The starting design is a 94-residue minibinder with four helices, set against a bacterial radical SAM superfamily protein.

Target: MIVREITAKSILSRSQVYDYALNPYVGCSHGCRYCYAAFMRRFTGHREAWGRFVDVKVNAPGLLAKEIMRKPVGRVWVSGVCDPYQAAERKYRLTGRCLEILLENRWPVTIQTKSTLVLRDIEILERFEDIEVGFSITTADEKMRKLFEPGAAPIRERVRALDVLHAREIRTYGSEGGATG

Starting binder: NELKRAPNELIDFFKNNGMIDKREVVITDKQMKELKKLIRKLAKELFKLAGEEFDEEEVEESMKEIELMAKNPELFGEFVMRFTGFLDMILDEQ

The binder's helix 2 lies against target F39, R42 and F43, helix 3 reaches from F39 to F148, and helix 4 runs past Y34, K114, M40 and V17. Every structure and binding change here is computed by a predictive model, not measured. Below, changed positions belong to the binder, and the residues they touch belong to the target.

In round 1, what happens to binding with D to E at position 21, F to W at 79 and D to R at 88?

Result: Predicted binding drops sharply. No reliable pose emerges, so we cannot trace the old contacts with V17, Y34, S15 and Q16. Arginine near target R14 may be unwelcome.

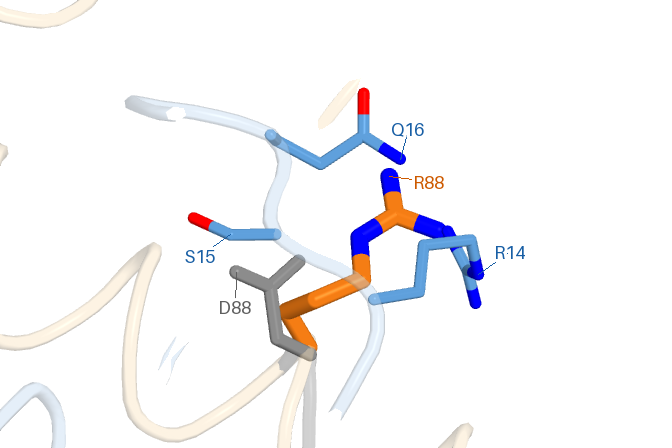
D to R at 88, overlaid on the earlier pose near R14, S15 and Q16, with the old side chain gray, the new orange and target residues blue. Throughout, dashed lines are the polar contacts of just the one model drawn; some don't hold up in repeat predictions, and the text doesn't count them.

Which word sums up the effect of F to L at 83, F to L at 86 and L to M at 91?

Result: Negligible, by prediction. Leucine 86 keeps M40 and F43 and adds Y36 and V81, suggesting that a ring is optional here. The other two make little contact.

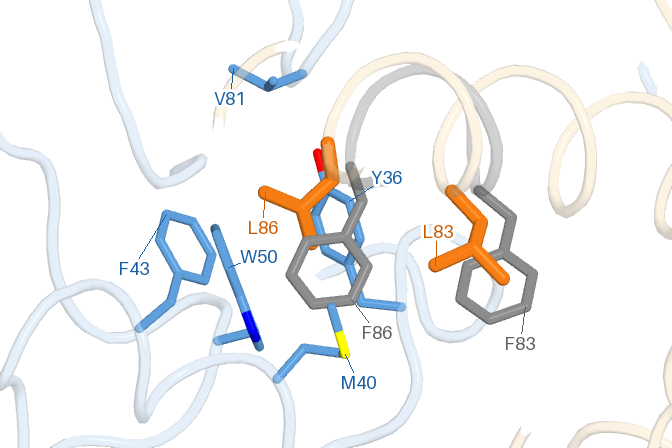
F to L at 86 and 83, with target Y36, M40, F43 and V81.

Might E to R at 58, S to N at 62 and L to R at 75 weaken binding?

Result: Yes, poorer binding is expected. Position 58 trades its salt bridge with R42 for likely repulsion from R41 and R42. Position 62 shifts from F39 to C35, and 75 loses its snug fit against Y34, T138 and F148.

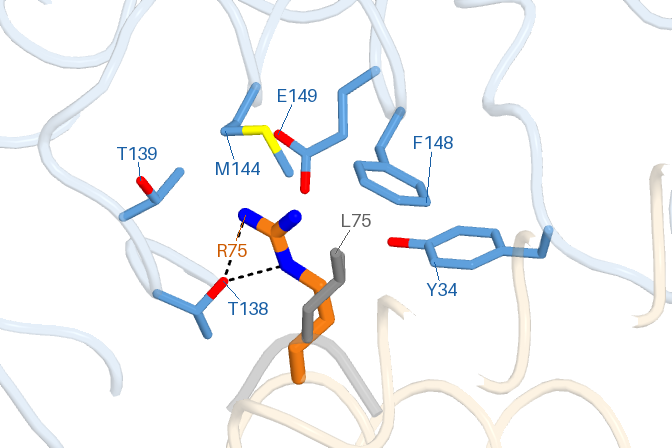
L to R at 75, with target Y34, T138 and F148.

What follows from L to E at 49, M to R at 81 and L to I at 91?

Result: Predicted binding stays put. Position 49 lets go of F43, while 81 swaps packing on V17 and W77 for a possibly compensating hydrogen bond to Y18.

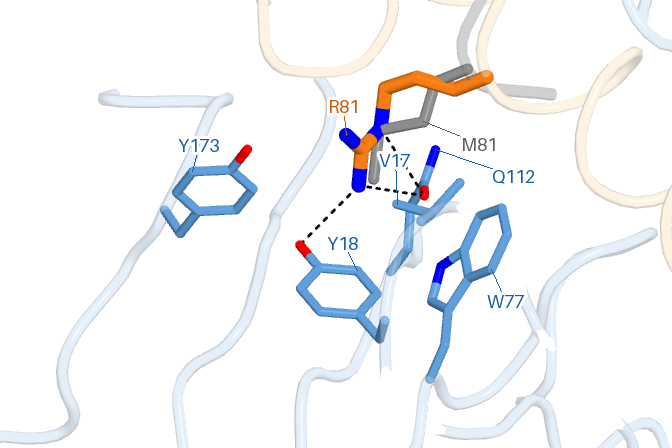
M to R at 81, with target V17, Y18 and W77.

What comes of A to E at 43, E to F at 78 and F to A at 79?

Result: Decline, the model predicts. Position 43 leaves F39 for a salt bridge with R42. Position 78 loses its bonds to Q112, S136 and K114, while 79 still touches Y34.

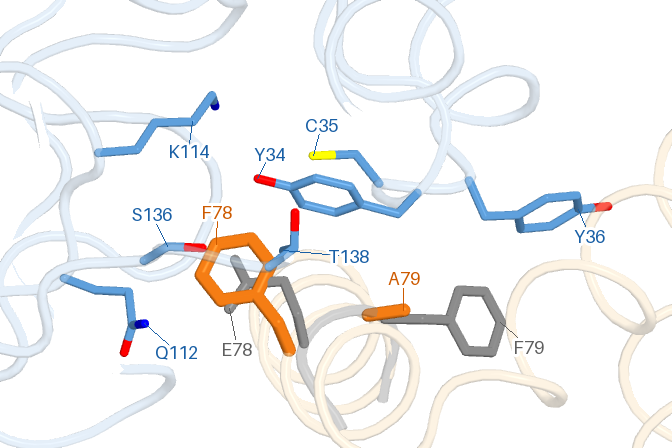
E to F at 78 and F to A at 79, with target Y34, Q112, K114 and S136.

Would E to R at 58, S to K at 62 and F to D at 86 bind more poorly?

Result: Yes, far poorer binding is expected, with no dependable pose. Plausibly, the new positive charges suit R42's neighborhood badly, and aspartate is costly to bury against M40 and F43.

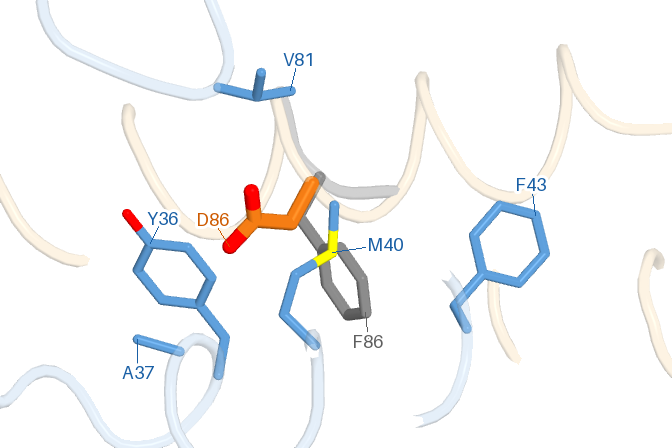
F to D at 86, overlaid on the earlier pose near target M40 and F43.

What happens with F to W at 47, E to I at 74 and L to N at 75?

Result: Predicted binding holds steady. Tryptophan keeps F39 and R42. Positions 74 and 75 largely withdraw from the T138 area, so that packing seems dispensable.

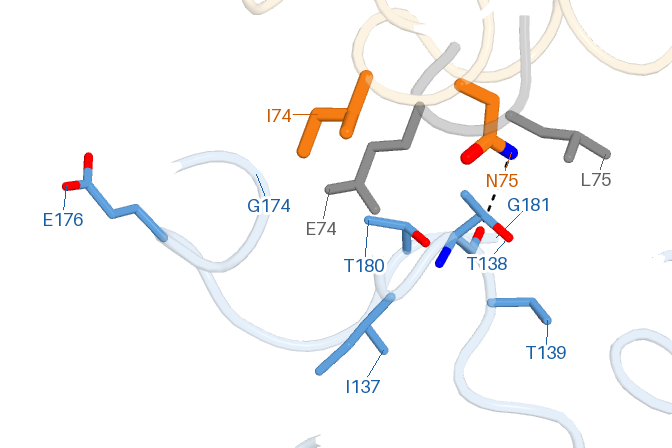
L to N at 75 and E to I at 74, with target T138 and E176.

What verdict fits D to M at 21, E to Y at 74 and E to F at 78?

Result: Unchanged, as modelled. Methionine adds Y18 to V17, and tyrosine moves to E176 and G177. Phenylalanine again replaces polar bonds with packing, so that change need not explain round 5.

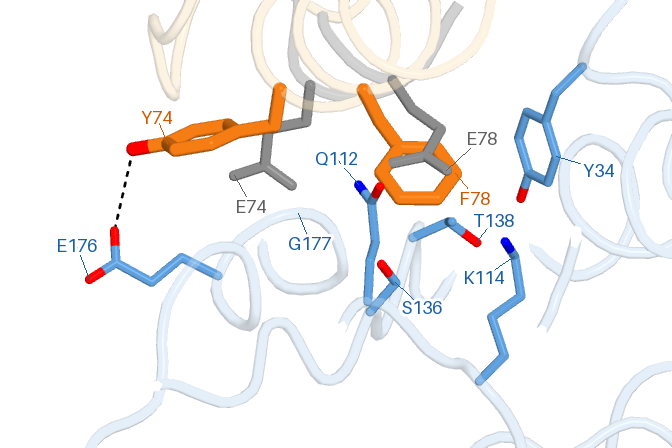
E to F at 78 and E to Y at 74, with target Q112, K114, E176 and G177.

Could N to S at 72, E to A at 74 and L to D at 91 weaken binding?

Result: No; predicted binding is similar. Serine still grazes T138 and alanine still rests on it. Aspartate gains a salt bridge with R14, perhaps too exposed to matter.

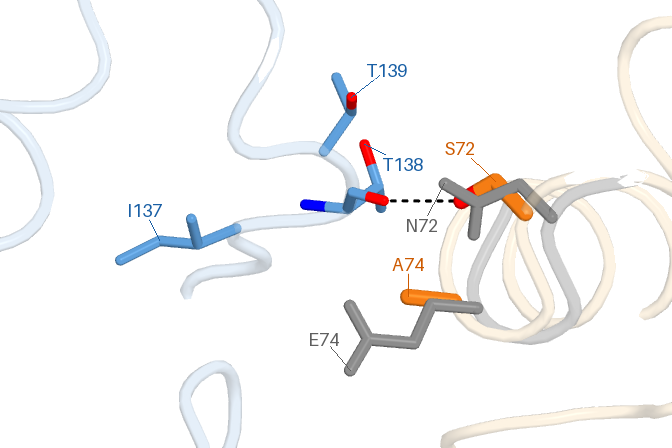
E to A at 74 and N to S at 72, with target T138 and T139.

How does binding respond to E to H at 65, L to Q at 68 and F to L at 86?

Result: The prediction hardly moves. Histidine exchanges the R33 salt bridge for packing on C35 and Y36, and glutamine keeps F148. Leucine stays in hydrophobic company, with M40, W50 and V81.

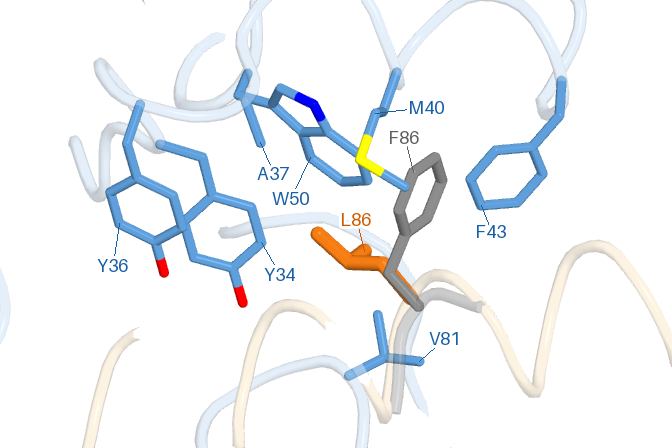
F to L at 86, with target M40, F43, W50 and V81.

Which word describes R to H at 23, F to R at 47 and L to F at 68?

Result: Decline, by prediction. Positions 23 and 68 keep their partners and add G174 and M144. But 47 abandons F39 and R42, and binder E52 loses its R42 salt bridge, suggesting that arginine disturbs this positive patch.

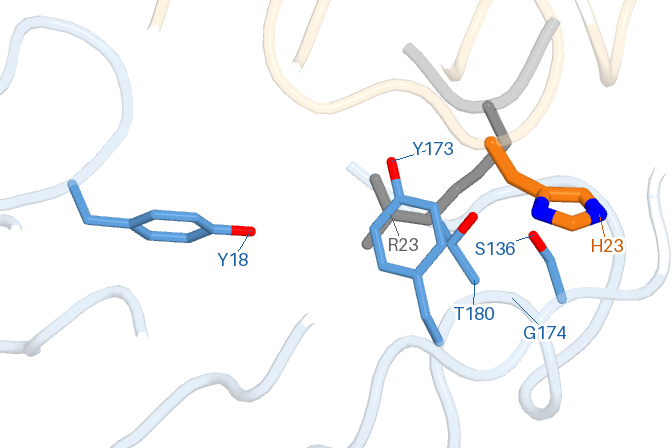
R to H at 23, with target Y173 and G174.

Might I to V at 39, R to E at 82 and L to I at 91 bind more poorly?

Result: Yes, poorer binding is expected. The shorter valine scarcely reaches F39. Glutamate 82 pairs with K114 but forfeits arginine's hydrogen bonds to the S79 and G80 backbone, which may matter more than matching charges.

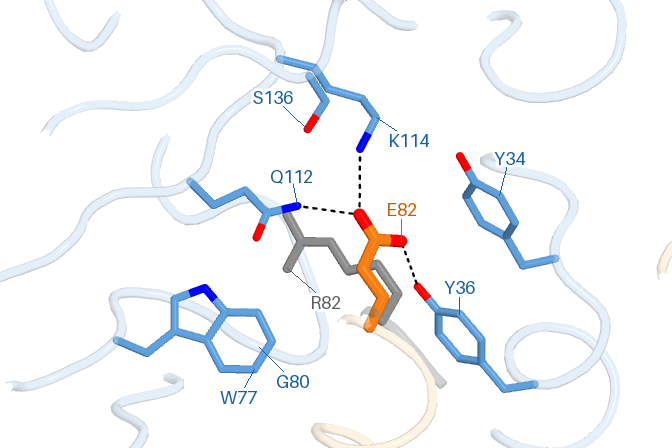
R to E at 82, with target Y36, G80, Q112 and K114.

What follows from F to Y at 47, L to M at 75 and L to E at 91?

Result: Predicted binding stays level. Tyrosine leaves F39 but hydrogen-bonds to R42. Methionine keeps F148, trading Y34 and T138 for M144, and 91 remains out of contact.

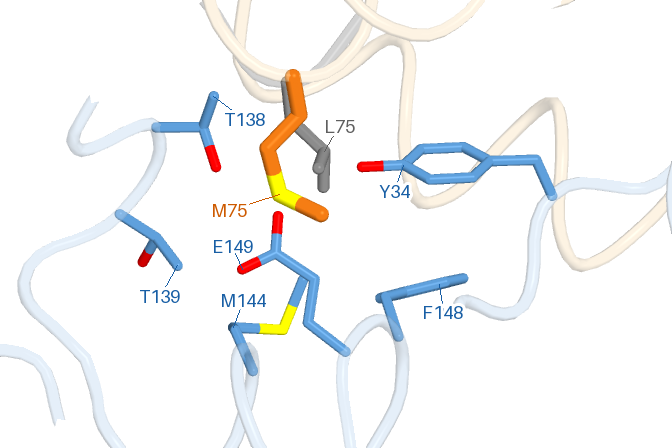
L to M at 75, with target Y34, T138, M144 and F148.

What is the effect of F to M at 47, F to A at 83 and F to G at 86?

Result: Negligible, the model predicts. Methionine retains R42 and alanine settles against Y36. Glycine gives up most of the packing at 86, and the contacts do not clearly explain why that is tolerated.

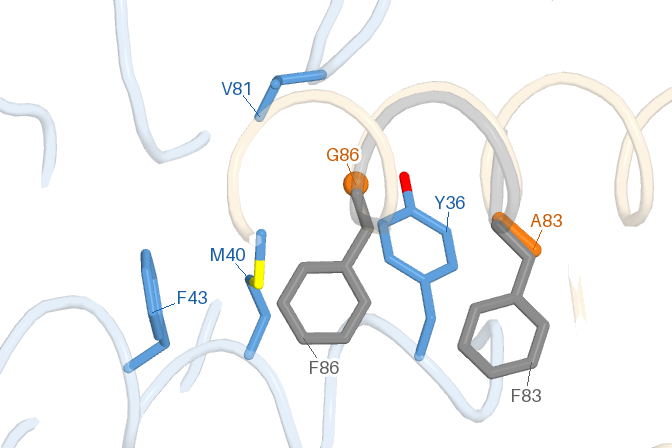
F to G at 86 and F to A at 83, with target Y36, M40 and F43.

Would L to F at 46, F to M at 86 and M to L at 89 weaken binding?

Result: No; it is predicted to bind better, and becomes the running best. Phenylalanine adds M40 and R42 to F39 and F43. Methionine leaves F43 but keeps M40 and reaches Y36, W50 and V81, while 89 keeps its partners. Together they probably fit this hydrophobic surface more closely.

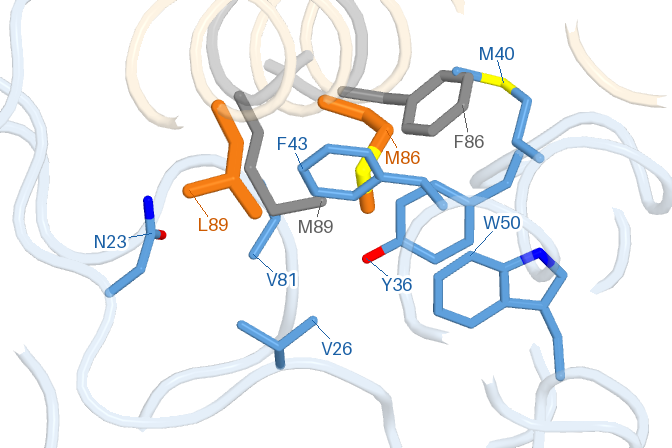
F to M at 86 and M to L at 89, with target V26, M40, W50 and V81.

From this running best, what happens with D to N at 21, I to M at 66 and L to Y at 87?

Result: Predicted binding falls steeply. Asparagine gains a hydrogen bond to Y18, and the others only brush the target. Binder A50 and E58 lose their hold on R42 and F39 respectively, but the contacts hardly explain so large a fall.

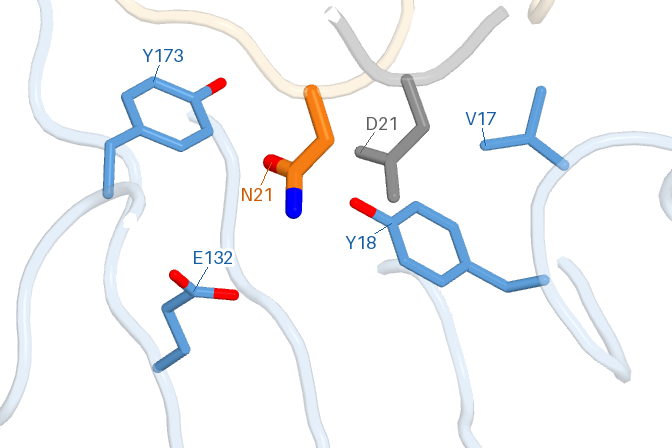
D to N at 21, with target V17 and Y18.

Which word captures L to Y at 49, E to D at 53 and S to V at 62?

Result: Improvement, by prediction, and all three carry into the running best. Position 49, previously out of contact, now rests on F43, and valine packs against F39 where serine only grazed it. Position 53 stays clear, so fuller coverage of those two rings is the likely reason.

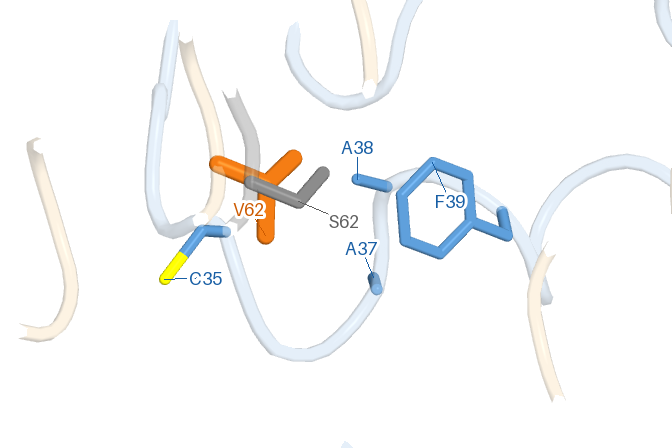
S to V at 62, with target A37, A38 and F39.

Might L to I at 10, E to D at 65 and E to A at 74 bind more poorly?

Result: Yes, poorer binding than the running best is expected. Position 10 stays out of contact and alanine meets T138. The shorter aspartate gains a salt bridge with R33 but leaves C35 and F148, while binder I39 slips off F39; lost packing may outweigh the new pairing.

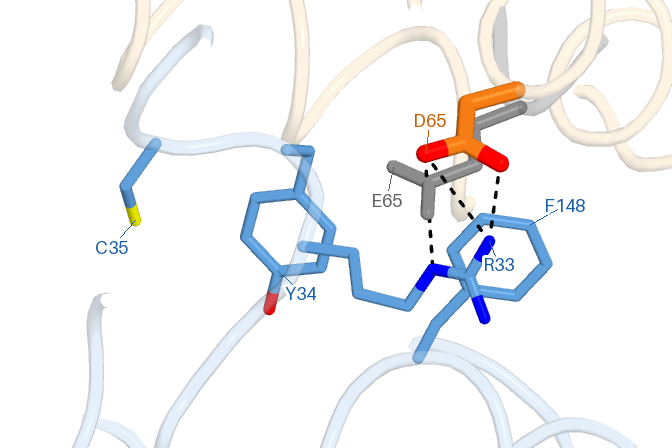
E to D at 65, with target R33, C35 and F148.

The best design overall combines the changes from rounds 15 and 17, and is predicted to bind far better than the start.

Final binder: NELKRAPNELIDFFKNNGMIDKREVVITDKQMKELKKLIRKLAKEFFKYAGEDFDEEEVEEVMKEIELMAKNPELFGEFVMRFTGMLDLILDEQ

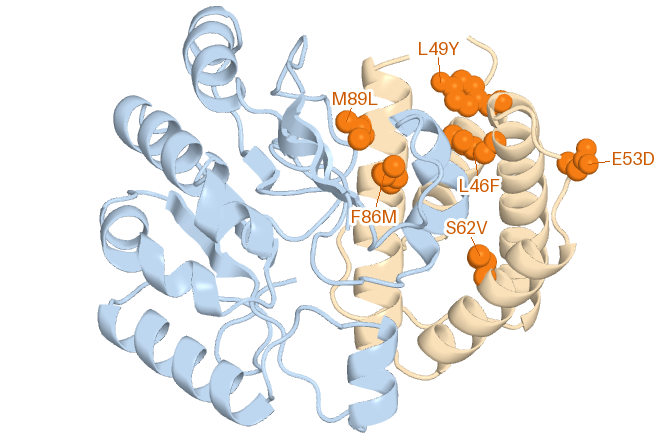
The final complex, with the target pale blue, the binder pale orange and changed side chains as orange spheres.

What does this target want? Since changes came in groups, no single one earns the credit. The predictions favor hydrophobic coverage of target F39, M40 and F43, with aromatics at binder 46 and 49 and branched side chains at 39 and 62, plus methionine at 86 and leucine at 89 against V81. They favor keeping binder E52 and E58 beside target R42, R82 for backbone hydrogen bonds, D88 at S15 and Q16, and enough reach at 65 to meet C35 and F148. They argue against positive charges near R41 and R42, an acid at 86, and trading packing for a salt bridge on the assumption that it will pay.